Side-chain replacements in a nanobody designed against a Flavobacteriales peptidyl-prolyl cis-trans isomerase

Target sequence: MKKVILFTFAVFALMSCDQKVIQYPVSYSNDDFMKRSQERGKLLHQEELQWFDDYMKTSDLKFVKTSSGFWISNSGQRTASTANNGDYIEFEYQVTDLENNILYSFNDNKVQKIILGKADIVRGLQAGLQLIPEGETAKLLLPSFLAYGGYGDTQKIAPDSPIIMDVKVLKIKKH

Starting nanobody, numbered sequentially like the target: QVQLQESGGGLVQAGGSLRLSCAASGNISRIFNMGWYRQAPGKEREFVAAIRSSGITSYADSVKGRFTISRDNAKNTVYLQMNSLKPEDTAVYYCASNLPTYWGQGTQVTVSS

Structure prediction before any mutation:
Amino acid sequence: MKKVILFTFAVFALMSCDQKVIQYPVSYSNDDFMKRSQERGKLLHQEELQWFDDYMKTSDLKFVKTSSGFWISNSGQRTASTANNGDYIEFEYQVTDLENNILYSFNDNKVQKIILGKADIVRGLQAGLQLIPEGETAKLLLPSFLAYGGYGDTQKIAPDSPIIMDVKVLKIKKH
Amino acid sequence: QVQLQESGGGLVQAGGSLRLSCAASGNISRIFNMGWYRQAPGKEREFVAAIRSSGITSYADSVKGRFTISRDNAKNTVYLQMNSLKPEDTAVYYCASNLPTYWGQGTQVTVSS
């Protein structure tokens, strides 16, 4: 990928201290850069949607698309005995790719014990935990923007990678 | 069911270039995303570059402008052209697919000062 060189305003003054010269963008405006970035994101998302559609067509499980933009199995959608922000939750999870190859097992991740809404977890997992009743398991199909995004996790998950999480909620203590 | 075989590693002086190859074999009709990771001694594995079947590429910030990933779909092979190499690029480079997930065995790249 070719780098797009943006000559930003004096915002880079931290890198060019003592510069008295006003610098202007050389090639194009910030609007053009943001438009190209948005178009790339749309193409990535459309590819991920197709992959999820293909995955769901061959799965024995039924999936429901959530308002957050991910899919969850086991369409019960009950709010009884589910966690909200501020609740204490214990859960375990594994991460797989769309071929169900394990990237991080339940043992790799160990049991997580957090206050929901205060832990550093991916957005799709945070939303998904609020939909899974205590004692239940669900499969989450997470687009990359609800997972590790454009940076990946710097280990097994590359940038712009959709993932699957199998999540088991062990305990919920309401606040 | 998929095998990924890296080649092209070696010893090179700083400022030099290397080209890594990753040939995929086996049941490969569904490989959509392939890329490269690297692991230096005593460090965690880090992402380097990836290319999707659509041609969309991604790069780690540390290699942007110096490394170029490309693919030859007829040969099911992905290439990593590494230019302007630095000693900090020294690592074992792994080819990987993310959809589905497979890993190669790695190839050593050593950049001498």

All structures and outcomes here are computational predictions, not assay measurements.

1. The first variant carries Ser54Arg and is predicted to bind more weakly than the working design (the best so far, here the starting nanobody). Binder Ser54, in CDR2, hydrogen-bonds to Glu47 on a target helix. Arginine could pair with that glutamate, yet the variant has no reliable placement on the target, suggesting that a small side chain matters more here than complementary charge. Ser54 stays.

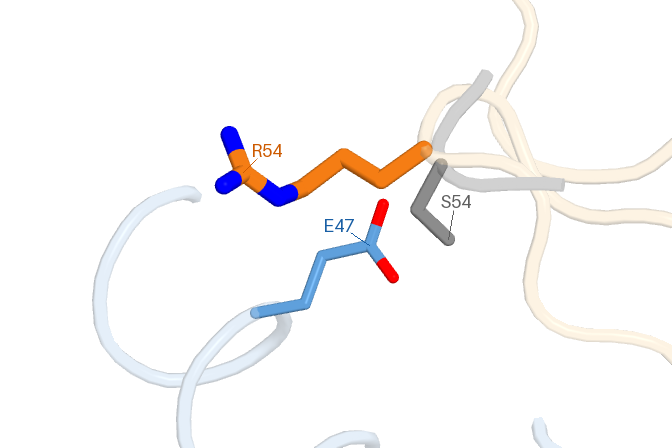
Ser54Arg beside target Glu47, with the old side chain in gray, the new one in orange and target residues in blue. In every panel, a dashed line is a polar contact in that particular model; the description keeps to bonds found in a majority of the models.

2. For Arg30Lys with Pro100Leu, the predicted result is a loss in binding. Binder Arg30 in CDR1 forms a salt bridge with Glu99 in a target loop, and Pro100 in CDR3 lies against the same residue. Lysine keeps the charge, while leucine adds bulk and frees the backbone. The variant's position is uncertain, and the two effects cannot be separated. Neither replacement is kept.

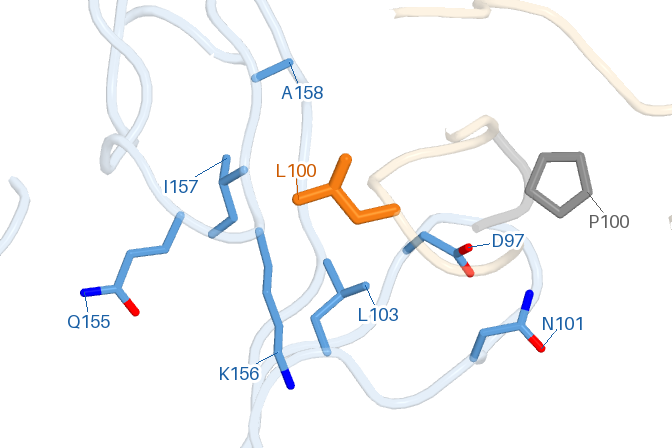
Pro100Leu near target Asp97, Leu103 and Lys156.

3. With Thr57Ile and Ser58Ile in place, the target is predicted to be engaged less well. In CDR2, the Thr57 backbone hydrogen-bonds to target Arg40, and Ser58 bonds to target Arg40 and Asp160. No dependable complex emerges. Isoleucine has no hydroxyl for these charged partners, a plausible but unisolated cause. Both replacements are dropped.

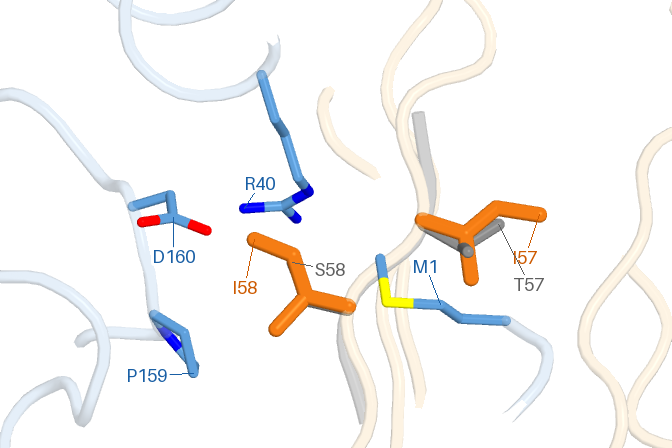
Thr57Ile and Ser58Ile with target Arg40, Pro159 and Asp160.

4. Per the model, Arg30His probably leaves affinity about the same. The salt bridge to target Glu99 gives way to simple contact between the histidine and that glutamate, so the charge pair appears dispensable. The working design retains Arg30.

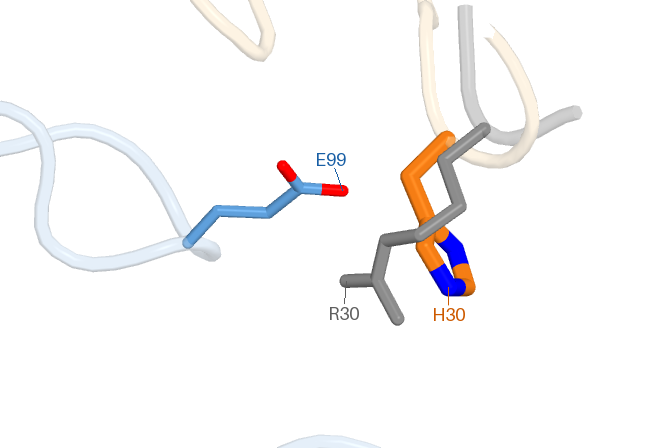
Arg30His beside target Glu99.

5. Thr57Val with Asn98Asp seems, in the prediction, to hurt binding. Valine keeps the shape of binder Thr57 without its hydroxyl, although the bond to target Arg40 comes from the backbone. Asn98 in CDR3 only grazes target Asp97, Ala158 and Ser161, and a new negative charge might be repelled by Asp97. The variant cannot be placed reliably, leaving the cause open, and is not adopted.

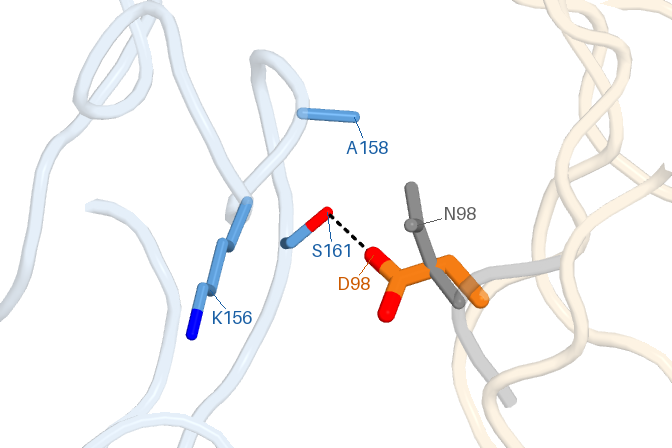
Asn98Asp near target Lys156, Ala158 and Ser161.

6. The modeled complex suggests that Leu99Asp with Tyr102His, both in CDR3, tightens binding. Binder Leu99 rests against target Trp51, Leu98 and Pro162, whereas Asp99 contacts target Asn101. Tyr102 only brushes Asn101, and His102 has no lasting partner.

The nanobody shifts, and its Phe32 gains contact with target Glu47 and Leu98 and a backbone hydrogen bond to Glu99. Binder Tyr37 loses its hold on target Ala158, and Arg52 leaves target Trp51. The gain may come from this reseating, with Phe32 taking over more of the hydrophobic patch, but neither replacement can be credited alone. This variant becomes the working design.

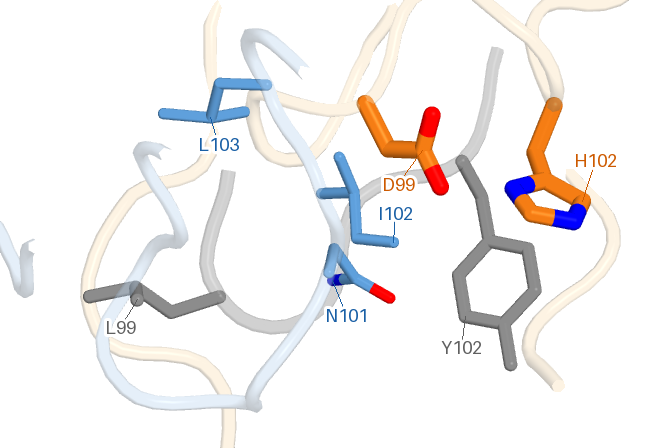
Leu99Asp and Tyr102His with target Asn101, Ile102 and Leu103.

7. The variant with Asn33Tyr and Asp99Ser is predicted to bind about as strongly as the working design. In CDR1, Asn33's hydrogen bond to target Ser161 is exchanged for tyrosine packing against target Ala158. Ser99 gives up the contact with target Asn101 and only skims the nearby loops. As the nanobody moves, Arg30 regains its salt bridge to target Glu99 and Arg52 returns to Trp51, while Phe32 loses target Glu47, Glu99 and Pro162. These changes may offset each other. The working design is unchanged.

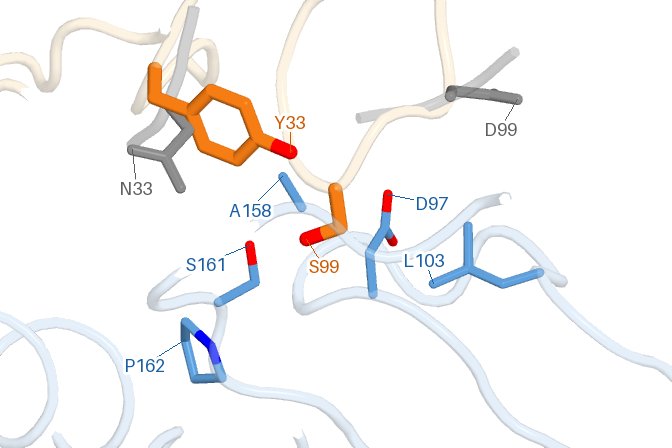
Asn33Tyr and Asp99Ser with target Asp97, Ala158 and Ser161.

8. For Arg30Tyr with Ile31Arg, predicted binding falls below that of the working design. Both CDR1 residues now lie at the fringe, only just reaching target Trp51 and Glu99, and the variant has no trustworthy placement. Such light contacts do not explain the loss. Neither replacement is retained.

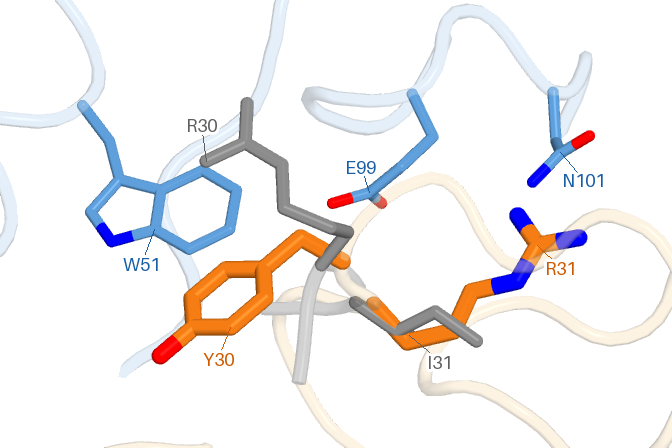
Arg30Tyr and Ile31Arg near target Trp51, Glu99 and Asn101.

9. With Ser53Trp in place, the target is predicted to be engaged far less well. Binder Ser53 in CDR2 hydrogen-bonds to target Glu47. Tryptophan removes the hydroxyl and probably crowds the helix, and no settled binding position is found. Ser53 stays.

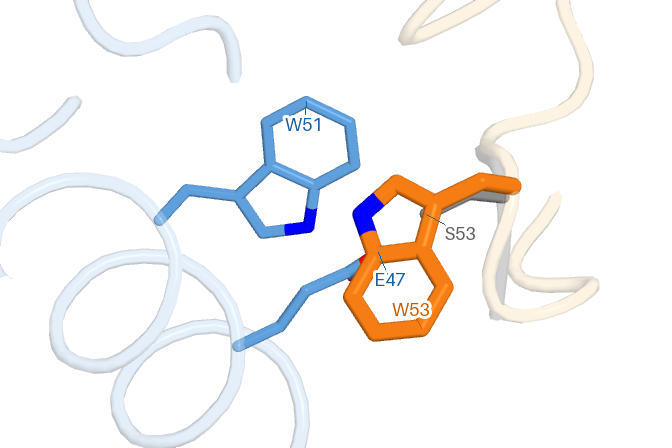
Ser53Trp beside target Glu47 and Trp51.

10. Per the model, Ala50Leu with Ile56Arg probably lowers affinity sharply. In CDR2, Ala50 lightly touches target Ala158, and Ile56 sits against target Leu43 and Leu44. The variant's placement is unresolved. Leucine may be too large, or arginine may be ill suited to a hydrophobic patch near target Arg40. Both are discarded.

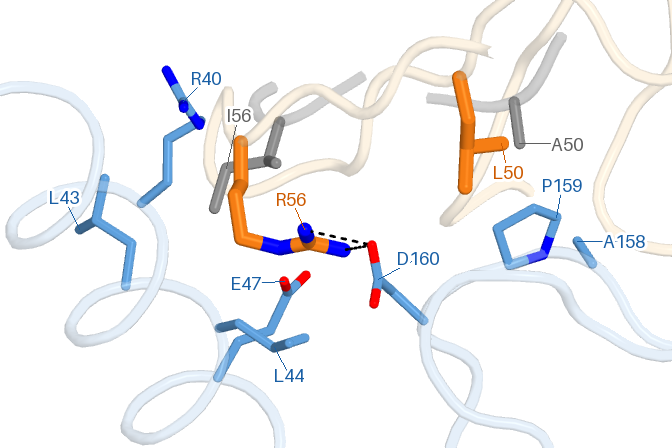
Ala50Leu and Ile56Arg with target Arg40, Leu43, Leu44 and Ala158.

11. Asp99Pro seems to hurt predicted binding. Proline contacts target Asp97 and Leu103 in place of Asn101, and the nanobody shifts. Binder Thr101 picks up target Asn101 and Arg52 regains Trp51, but Phe32 loses target Glu47, Glu99 and Pro162. The same Phe32 losses accompany the neutral variant 7, so they are not a sufficient explanation, and proline's constraint on CDR3 may contribute. Asp99 stays.

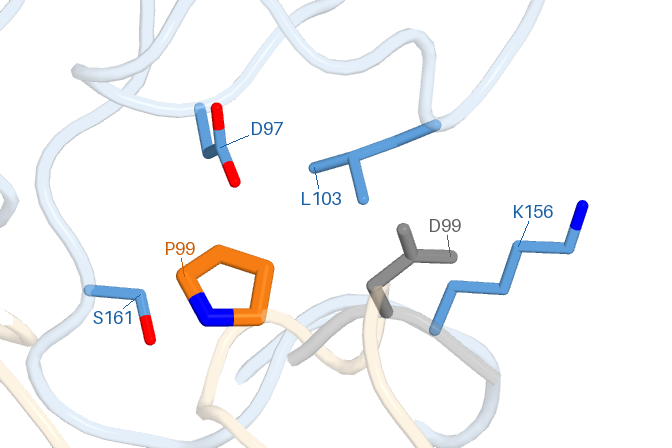
Asp99Pro with target Asp97, Leu103, Lys156 and Ser161.

12. The modeled complex suggests that Ser53Gly with Ser58Gly greatly loosens binding. Binder Ser53 bonds to target Glu47, while Ser58 bonds to target Arg40 and Asp160 and lies against Pro159. The variant finds no definite position. Glycine cannot crowd the target, so lost hydroxyls or a more flexible CDR2 are likelier causes, though the two sites are not separated. Both serines remain.

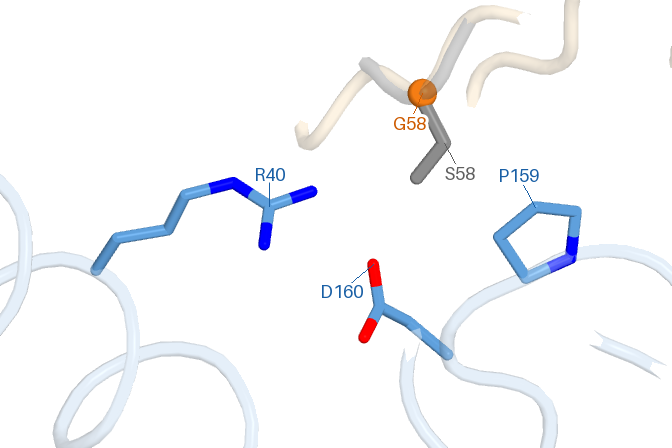
Ser58Gly with target Arg40, Pro159 and Asp160.

13. The variant with Arg52His and Ser54Asn is predicted to bind far more weakly. Binder Arg52 forms salt bridges with target Glu47 and Glu48 and hydrogen-bonds to the backbone of Leu44 and Asp160. Ser54 holds Glu47 through both backbone and side chain. No reliable complex is obtained. Histidine, shorter and mostly neutral, is unlikely to reproduce the arginine network, and asparagine may also fit poorly. Neither is carried forward.

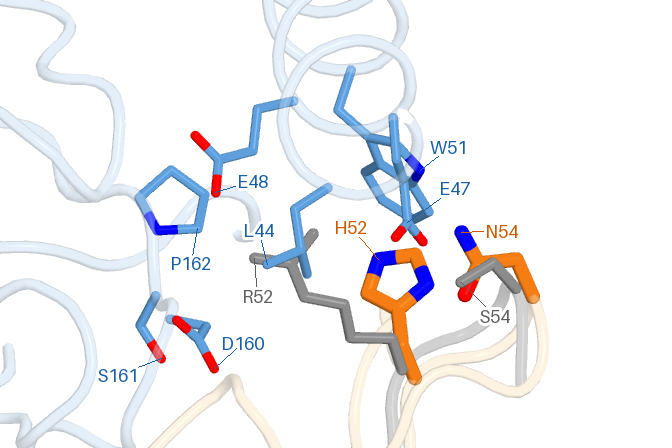
Arg52His and Ser54Asn with target Leu44, Glu47, Glu48 and Asp160.

14. For Phe32Leu with Thr57Ser, the predicted result is a large loss in binding. Binder Phe32 nestles among target Glu47, Trp51, Leu98 and Pro162, with a backbone bond to Glu99. Leucine may underfill this site, while serine could in principle keep Thr57's backbone bond to target Arg40. The variant's placement is uncertain and neither effect is isolated. Both replacements are dropped.

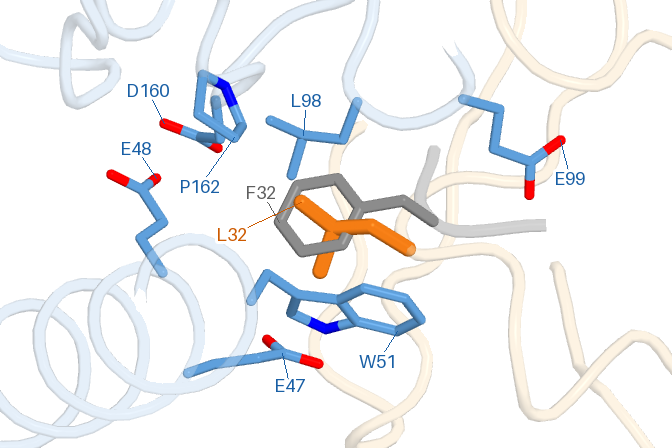
Phe32Leu among target Glu47, Trp51, Leu98 and Pro162.

15. With Phe32Trp in place, the target is predicted to be engaged far less well. The binder residue remains aromatic, yet the nanobody has no dependable position. Together with the leucine variant, this suggests that the site around target Trp51, Leu98 and Pro162 selects for size and shape as well as hydrophobicity. Phe32 stays.

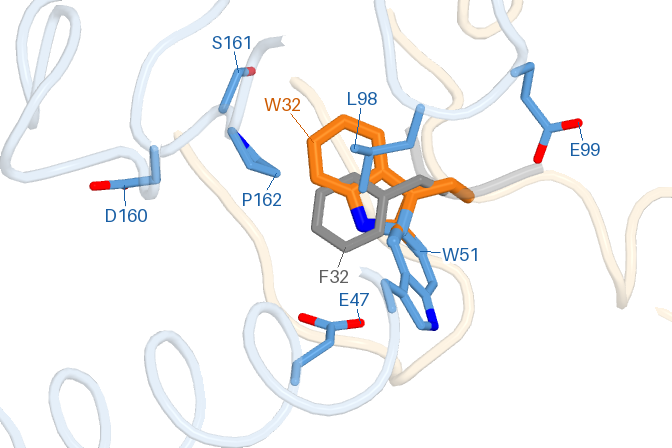
Phe32Trp among target Glu47, Trp51, Leu98 and Pro162.

16. Per the model, Pro100Thr probably boosts affinity substantially. Binder Pro100 has no persistent partner in the working design. Thr100 lies against target Lys156 and hydrogen-bonds to its backbone through both main chain and side chain. Binder Asp99 gains contact with target Ile157 and hydrogen bonds to Ser161 and the Ala158 backbone, while Phe32 loses its bond to target Glu99.

Threonine supplies a backbone NH and a hydroxyl, both absent from proline, which plausibly fasten CDR3 along this target loop. Leucine in variant 2 also supplies the NH, but lacks the hydroxyl and is tested in a different background. Pro100Thr is carried forward.

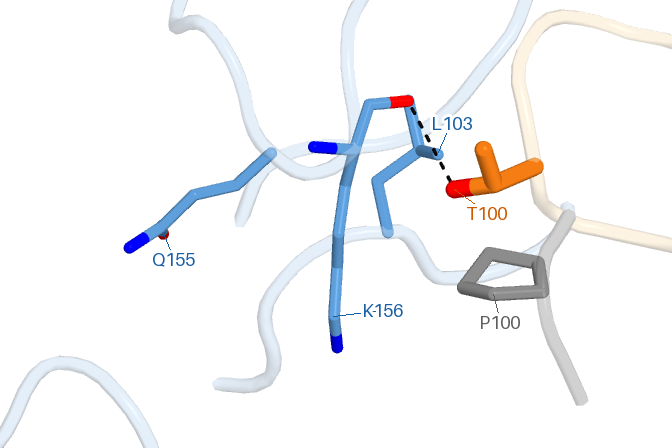
Pro100Thr with target Leu103, Gln155 and Lys156.

The best design overall combines Leu99Asp, Pro100Thr and Tyr102His. It is predicted to bind far better than the starting nanobody, with moderate confidence in the modeled interface.

Final sequence: QVQLQESGGGLVQAGGSLRLSCAASGNISRIFNMGWYRQAPGKEREFVAAIRSSGITSYADSVKGRFTISRDNAKNTVYLQMNSLKPEDTAVYYCASNDTTHWGQGTQVTVSS

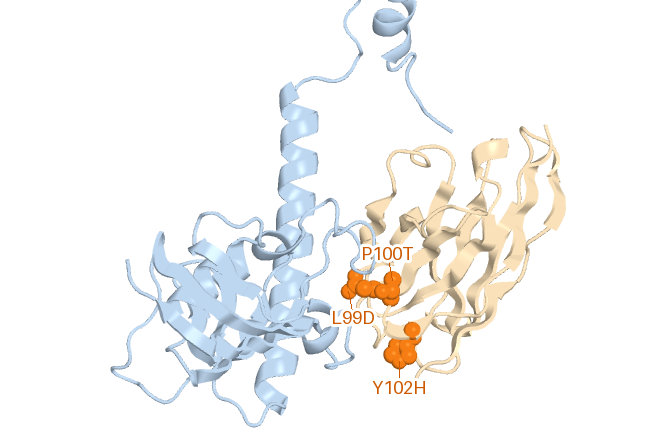
The final complex, with the target in pale blue, the binder in pale orange and side chains that differ from the start as orange spheres.

Against the target helix, the predictions favor a closely fitted CDR2. Binder Arg52 pairs with target Glu47 and Glu48, and small hydroxyl side chains at 53 and 54 bond to Glu47. Hydrophobic Ile56 covers target Leu43 and Leu44, the Thr57 backbone holds Arg40, and Ser58 links Arg40 and Asp160. In CDR1, phenylalanine at 32 suits the site formed by target Trp51, Leu98 and Pro162, while position 30 tolerates histidine.

Along the target loops, the predictions favor short polar CDR3 residues: Thr100 against the target Lys156 backbone, Asp99 toward Ala158 and Ser161, and Thr101 at Asp97. Framework Phe47 adds packing against target Ala158 and Pro159. The predictions disfavor bulky residues at 53 and 54, tryptophan at 32, and proline at 99 or 100. Removing the CDR2 hydroxyls, shortening Arg52 or placing a charge at 56 also looks unfavorable, though that evidence comes from paired replacements.